Minibinder design against an MD-2-related lipid-recognition protein

The target is an MD-2-related lipid-recognition domain-containing protein from Colubroidea, a group of snakes, and the sequence used may be a single domain of it. The site consists of beta strands rich in hydrophobic residues, together with adjoining loops that mix polar and nonpolar side chains. The binder is a 66-residue helical minibinder. All structures and outcomes described here were computed, not measured in experiments.

Target sequence: MKVLKVVPVLLSLIYTTFSITRWPTHIICKNNNLEVSYRSCDPLQDVALSVDSCTYVASRDVNIRLATVLRHAINELSVDFSLTINGEIVPLYSKQLCERNQPQFQFCGKKKGEYIYYSGSISLNMENIPQGEFNMTAQLFNEDRHTIICANFYINNA

Starting binder sequence: EEPFMSKEQIKKFLKHALKTKNKETKLILINFIFSINRSYLEKTTDEEIQKEAKEAKKFRDKYGKN

Computed backbone of the complex, before any changes:
């Protein structure tokens, strides 16, 4: 009967869709001890991100370049970082990056369809990068909780 | 200078780590928070953070390798 033929076709379509990875993994940094890469976790778009130096020094800013297209306005923008260890997601850090009255960055207040291009410094202010392998997720949201940027980071610090 | 995590974020992270049942995962979480906030965790005057950090350190000393 047609049900038996439909089920194999549906399973094939599901498998094919599940197997397709939309966004490539991008290497940000690779030296003798530290490897950092990322992949966009936004199903609709990739994000371009690079760092100028692979050397982390506590109390120093990290220079980054970031580019993406806005599918939503960012009158307000917040970032959440979380840690993923053995399938467990642990919130780590949250901060507001753009305020309506006090925009900190030139991209604050940009509208749907505009580009973000940021070339500048950020402060991590961590004493040390933890040893071992761990995954972090950065997710940026606007005032309506639309995801603006989502990136999964894969860190190995030997 | 401001630590990477706020006091409230540190409290939430420590509570989550101490409630974690899997010993290996718990150890990784504890080592993580102590790596990025060592000086603050050693010097803080917040009584709740002191208590939780002491408990976390005790767990690390028992299950971690020197």
């Amino acid at each position: 009967m047609k049900v038996l033929k439909v089920v194999p076709v549906l399973l094939s379509l599901i498998y094919t869709t599940f197997s397709i990875t939309r966004w490539p993994t991008h290497i940000i940094c690779k030296n003798n001890n530290l490897e950092v890469s990322y992949r966009s976790c936004d199903p609709l778009q990739d994000v371009a991100l690079s760092v100028d130096s692979c050397t982390y020094v506590a109390s120093r800013d990290v220079n980054i370049r970031l580019a993406t297209v806005l599918r939503h306005a960012i009158n307000e923008l917040s970032v959440d970082f979380s840690l993923t260890i053995n399938g467990e997601i642990v919130p780590l850090y949250s901060k507001q990056l753009c305020e309506r009255n006090q925009p900190q960055f030139q991209f604050c207040g940009k509208k749907k369809g505009e580009y973000i291009y940021y070339s500048g410094s950020i402060s991590l202010n961590m004493e040390n990068i933890p040893q071992g392998e761990f995954n972090m997720t950065a997710q940026l949201f606007n005032e309506d909780r639309h995801t603006i940027i989502c990136a999964n980071f894969y860190i190995n610090n030997a | 200078e401001e630590p990477f995590m706020s006091k409230e974020q540190i409290k939430k992270f420590l509570k989550h780590a101490l409630k974690t049942k899997n010993k290996e995962t718990k150890l990784i979480l504890i080592n993580f928070i102590f790596s990025i906030n060592r000086s603050y965790l050693e010097k803080t005057t917040d009584e709740e953070i002191q208590k939780e950090a002491k408990e976390a350190k005790k767990f690390r000393d028992k299950y971690g390798k020197n």

In the starting model, binder Phe4, Phe13 and Phe32 lay against a hydrophobic surface that included target Leu83, Val90, Leu92, Leu124 and Phe134. Binder His16 hydrogen bonded to target Glu88, while binder residues 35 to 39 met the target loop around Glu127. This design was the first lead, and each trial was made from and compared with the current lead.

Trial 1 introduced F4P/F13L/F32Y/R38E, which according to the prediction made the binder far worse at holding the target. No reliable complex emerged, and the lead was kept. The mutations had altered all three interface phenylalanines and put a negative charge where the backbone of binder Arg38 bonded to target Glu127. Lost hydrophobic contact and charge repulsion were both plausible causes.

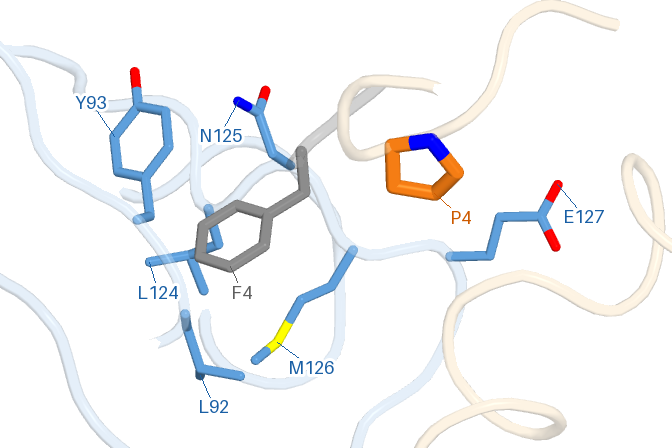
F4P near target Leu92, Tyr93, Leu124 and Met126, with the old side chain in gray, the new one in orange and target residues in blue. Here and below, any dashes link polar atoms that lie close in one sampled model; the text goes by what most predictions agree on, which may be fewer bonds.

Trial 2, E2R/F13L/I36F/S39A, was predicted to be strongly affinity-reducing and was dropped. The model could not place the binder with confidence. Alanine lacked the hydroxyl through which binder Ser39 had bonded to target Glu127, and a phenyl ring may have been too bulky where binder Ile36 had met target Met126 and Pro130.

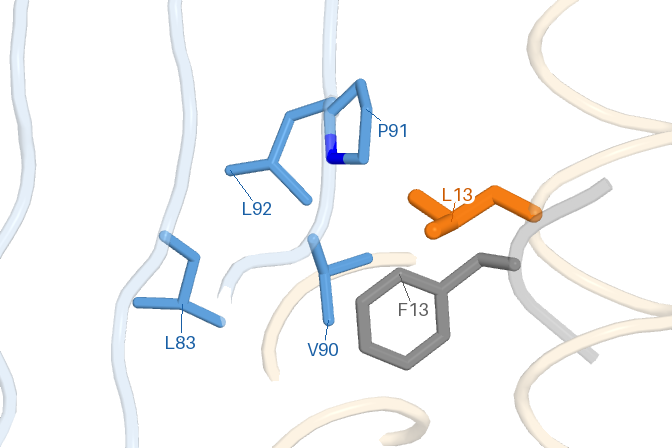
F13L near target Leu83, Val90, Pro91 and Leu92.

With Q9F/N31R/I36A/S39R in trial 3, predicted binding improved, and this variant became the current lead. The binder shifted on the target. Its new Phe9 covered target Leu92 as well as Tyr93, and its Phe4 left target Leu92 and Met126 and reached Phe81. Binder Ala36 still touched target Met126 and Pro130 but added a backbone-to-backbone hydrogen bond with Glu127, suggesting that a small side chain let the chains approach more closely. Binder Arg39 rested against that same glutamate, a suitable charge pairing, while Arg31 made no lasting contact. No single mutation could be credited.

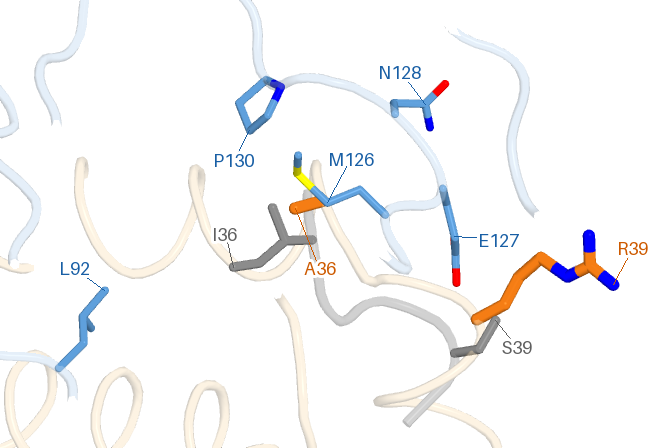
I36A and S39R near target Met126, Glu127, Asn128 and Pro130.

If F4L/E8Q/F13M/Y40L from trial 4 were made, binding would probably be severely compromised, so the lead stood. No dependable pose was found. In the lead, binder Phe4 nestled among target Phe81, Leu124 and Met136, and binder Phe13 lay over target Leu83, Ile85 and Val90. Leucine and methionine were still hydrophobic but may not have matched the shape of those rings.

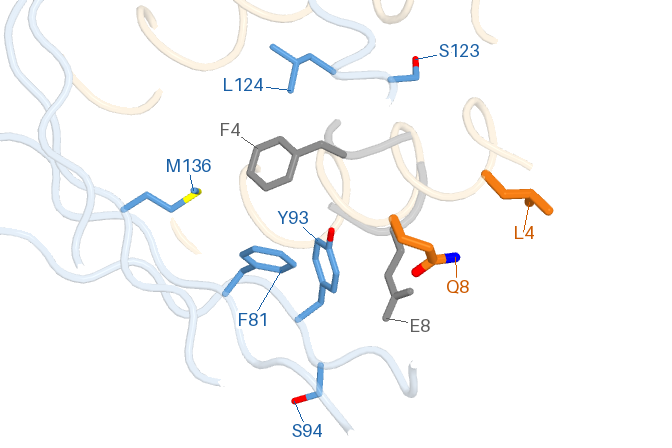
F4L and E8Q, laid onto the earlier pose, near target Phe81, Tyr93, Leu124 and Met136.

In the model for trial 5, E8Q/H16N/L29M/R39F rendered the binder much less sticky toward the target, and the set was discarded. Its placement was uncertain, so only the old contacts offered clues. Binder His16 had bonded to target Glu88 while leaning on Val90 and Pro91, a double role that the shorter asparagine might not fill. R39F also removed a positive charge beside target Glu127.

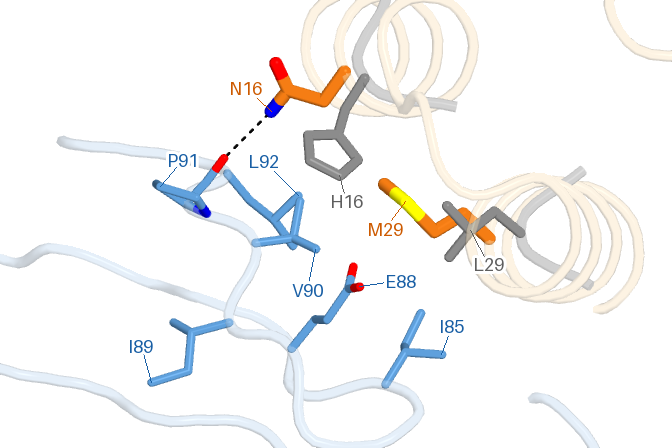
H16N and L29M near target Ile85, Glu88, Val90 and Pro91.

Trial 6 introduced E24K/T25S/I28A/R60G, which according to the prediction made the binder better at holding the target. It became the current lead. Binder Ala28 kept contact with target Asn86, Lys24 grazed that residue, and Ser25 lightly brushed target Asn86 and Glu88. Gly60 was away from the interface. Elsewhere, binder Ala36 gained a backbone bond with target Asn128, and binder Asn37 settled against target Glu127. Smaller side chains and the loss of an acid near target Glu88 may have eased the fit, although the local contacts explained little.

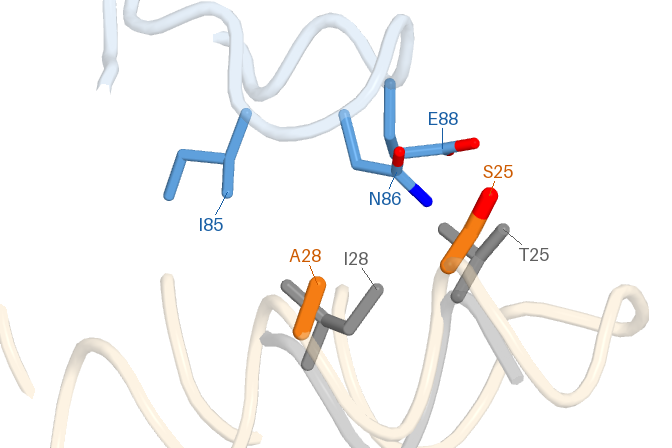
I28A and T25S near target Ile85, Asn86 and Glu88.

Trial 7, F9Q/A36V/N37F/A56L, was predicted to be sharply affinity-reducing and was not kept. Binder Gln9 bonded to the backbone of target Ser94 but gave up Leu92. Binder Val36 retained its nonpolar contacts while losing the backbone bonds with target Glu127 and Asn128. Binder Phe37 lost the asparagine's bond to target Asn125 and, like Leu56, made no stable contact. The pattern suggested that extra hydrophobic bulk was a poor substitute for hydrogen bonds along this loop.

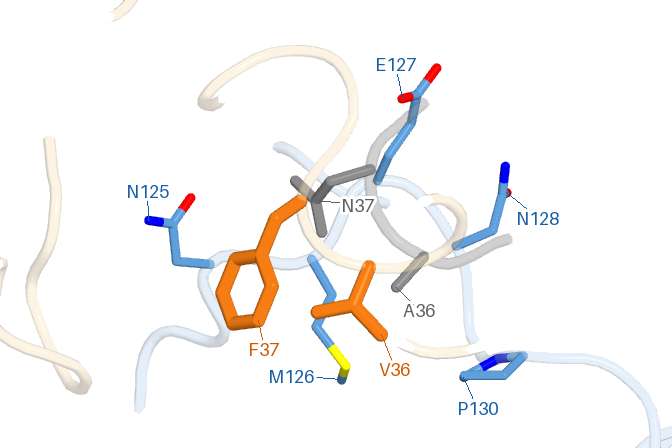
A36V and N37F near target Asn125, Met126, Glu127, Asn128 and Pro130.

With F9L/H16R/S25E/L29Y in trial 8, predicted binding weakened greatly, leaving the lead unchanged. Binder Arg16 formed a salt bridge with target Glu88, and binder Tyr29 hydrogen bonded to it. However, the pose shifted: binder Leu9 touched target Val90 instead of Leu92 and Tyr93, and binder Pro3 and Phe4 lost contacts with target Ser123, Asn125 and Phe81. The new polar interactions apparently did not compensate.

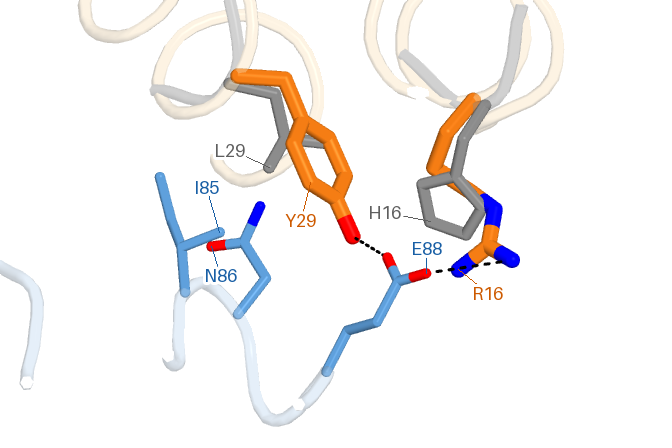
L29Y and H16R near target Ile85, Asn86 and Glu88, with the old binder laid onto the new pose.

If F4W/K12V/F13M/F32Y from trial 9 were made, binding would probably be badly compromised. The variant gave no trustworthy complex and was set aside. Tryptophan may have been too large for the space around binder Phe4. Tyrosine at binder position 32 would have brought a hydroxyl among target Leu83, Ile85, Pro130 and Phe134, whose side chains could not hydrogen bond to it.

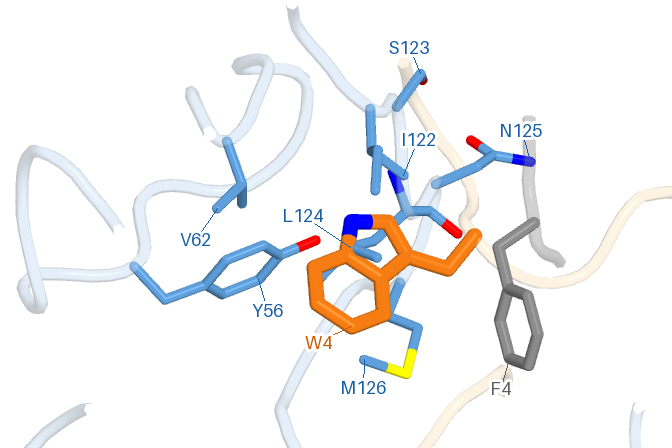
F4W, laid onto the earlier pose, near target Tyr56, Val62, Ile122 and Leu124.

In the model for trial 10, F4M/F9Q/S25T/A36L rendered the binder far less sticky toward the target, and the lead was retained. Binder Met4 only skimmed target Tyr93, Leu124 and Asn125, losing the hold on Phe81 and Met136. Binder Leu36, like valine before it, lost the backbone bonds with target Glu127 and Asn128. Binder Gln9 still reached target Leu92 and Tyr93, and Thr25 made fuller contact than serine had, so positions 4 and 36 seemed the likelier causes.

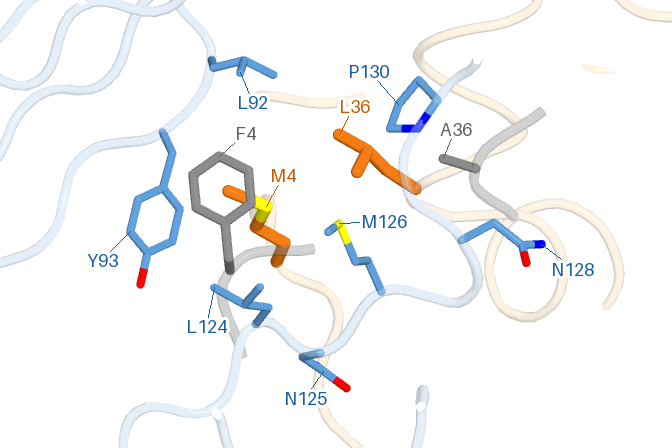
F4M and A36L near target Tyr93, Leu124, Met126 and Pro130.

Trial 11 introduced E1A/P3N/F13Q/F32L, which according to the prediction made the binder much worse at holding the target. No credible pose was obtained, and the variant was abandoned. Binder Pro3 had rested on target Ser123 and Asn125, and replacing it may have loosened the N-terminal segment. Gln13 and Leu32 also left the binder with less nonpolar surface to offer target Leu83 and Ile85.

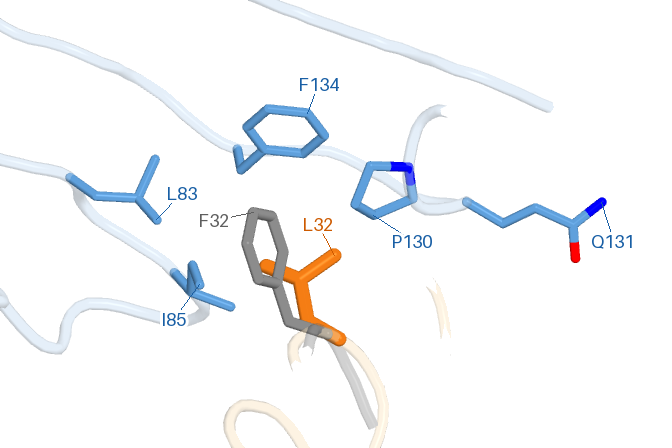
F32L, laid onto the earlier pose, near target Leu83, Ile85, Pro130 and Phe134.

Trial 12, F13V/S25T/Y40Q/K65F, was predicted to be affinity-enhancing and became the current lead. Binder Val13 only lightly touched target Leu83, Val90 and Leu92, but binder Phe9 now reached target Met136, Lys12 lay against target Leu92, and Thr20 bonded to target Glu88. Removing the ring may have allowed the first helix to settle differently. Binder Thr25 fitted against target Asn86 and Glu88, Gln40 kept the backbone bond to target Glu127, and Phe65 stayed clear of the interface. Phe13 was thus dispensable here, so its loss alone might not explain the earlier setbacks.

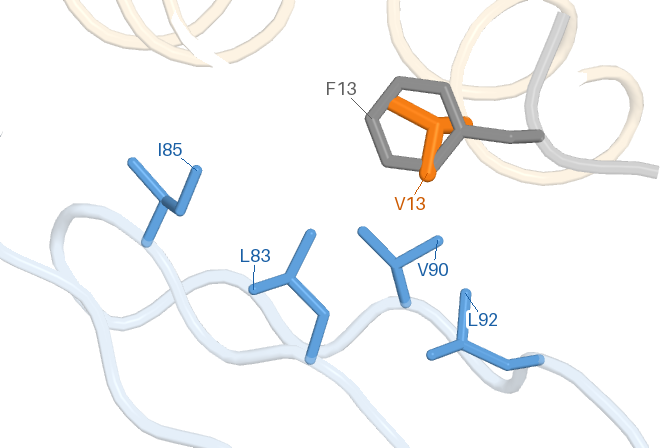
F13V near target Leu83, Ile85, Val90 and Leu92.

With P3H/H16V/S35Q/A36M in trial 13, predicted binding weakened drastically, and the lead stayed. Binder His3 kept only a faint contact with target Ser123, Val16 could not bond to target Glu88, and Gln35 lost the backbone bond to target Asn128. Binder Phe4 and Phe9 also lost contacts. Met36 preserved the backbone bonds with target Glu127 and Asn128, showing that a larger residue there did not always break them.

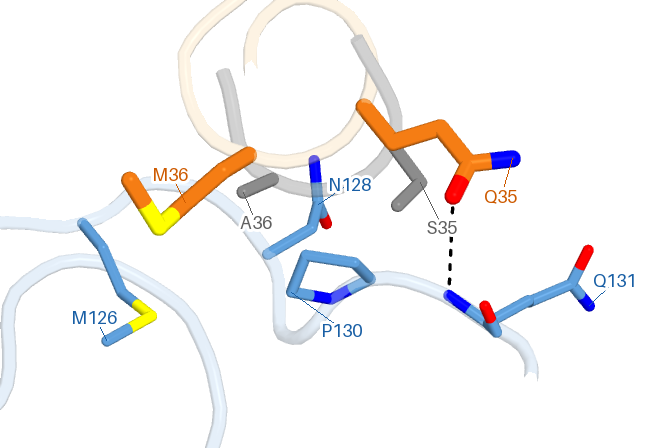
A36M and S35Q near target Met126, Asn128, Pro130 and Gln131.

If F4I/K12F/R38D/R39F from trial 14 were made, binding would probably be heavily compromised. The model reached no convincing arrangement, and the set was rejected. Besides removing the ring of binder Phe4 and the bond from binder Lys12 to the backbone of target Leu92, it turned a positively charged segment beside target Glu127 negative, which could have caused repulsion.

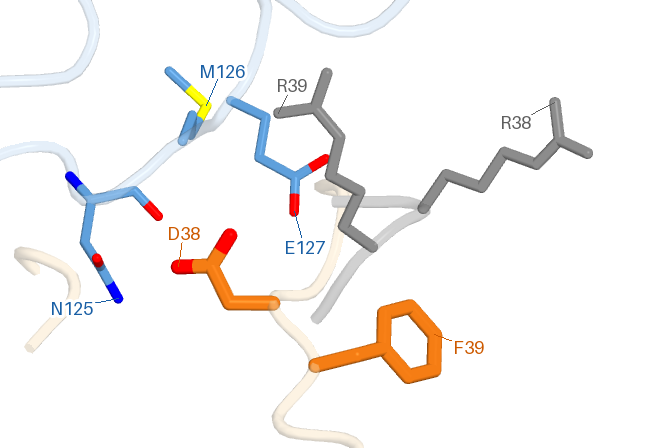
R39F and R38D, laid onto the earlier pose, near target Asn125, Met126 and Glu127.

In the model for trial 15, E8D/L29I/F32L/N37H rendered the binder far less sticky toward the target, so it did not replace the lead. The binder adopted a different pose, with His37 against target Pro91, whereas Asn37 had bonded to the backbone of target Glu127. The shorter binder Asp8 no longer touched target Tyr93. Binder Ile29 and Leu32 still found hydrophobic partners, suggesting that such contacts alone did not fix the orientation.

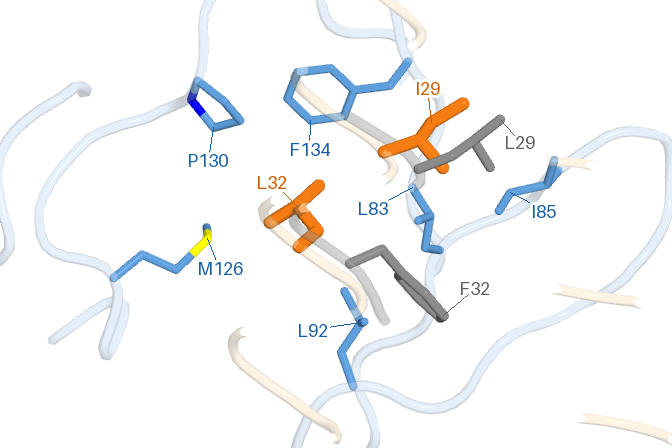
F32L and L29I near target Leu83, Ile85, Pro130 and Phe134, with the old binder laid onto the new pose.

Trial 16 introduced E2I/P3S/V13S/T25I, which according to the prediction made the binder far worse at holding the target, and it was not adopted. Binder Ile2 gained contacts with target Phe105, Tyr118 and Ile122 and backbone bonds with Ser121 and Ser123. Meanwhile, binder Ser3 left the proline's place, Ser13 merely grazed target Leu92, and Ile25 lost target Asn86. Binder Phe4, Phe9 and Lys12 all lost interactions, so the new grip may have come at the expense of the old one.

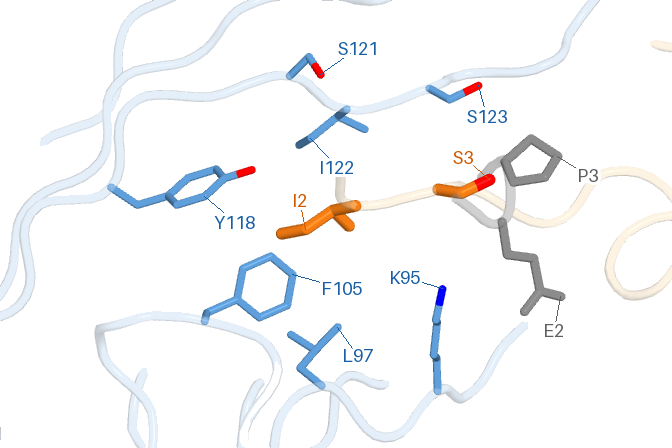
E2I and P3S near target Phe105, Tyr118, Ser121, Ile122 and Ser123, with the old binder laid onto the new pose.

The best design was that of trial 12, which had a confidently modelled interface and was predicted to bind far better than the start. It carried Q9F/F13V/E24K/I28A/N31R/I36A/S39R/Y40Q/R60G/K65F, position 25 having returned to threonine.

Final binder sequence: EEPFMSKEFIKKVLKHALKTKNKKTKLALIRFIFSANRRQLEKTTDEEIQKEAKEAKKFGDKYGFN

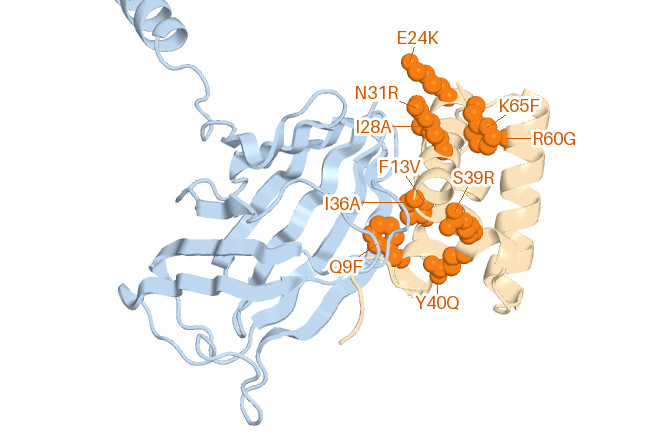
The final complex, with the target in pale blue, the binder in pale orange and side chains that differ from the start as orange spheres.

Since mutations always came in groups, the preferences at individual positions were inferences. On the target's hydrophobic strands, the predictions favored phenylalanine at binder position 4 (against target Phe81, Leu124 and Met136), position 9 (Leu92, Tyr93 and Met136) and position 32 (Leu83, Ile85, Pro130 and Phe134). Binder Pro3 and Leu29 supported these, and a small nonpolar valine sufficed at position 13. Near target Glu88, they favored binder side chains able to hydrogen bond, namely His16, Thr20 and Thr25. Along the target loop from Glu127 to Gln131, they favored close hydrogen bonding, much of it through backbone atoms, with small or polar residues at binder positions 35 to 37 and arginines at 38 and 39. They argued against replacing the three favored phenylalanines, enlarging Ala36, placing acidic or aromatic residues at 38 and 39, and gaining contacts at the edge of the site while loosening its center.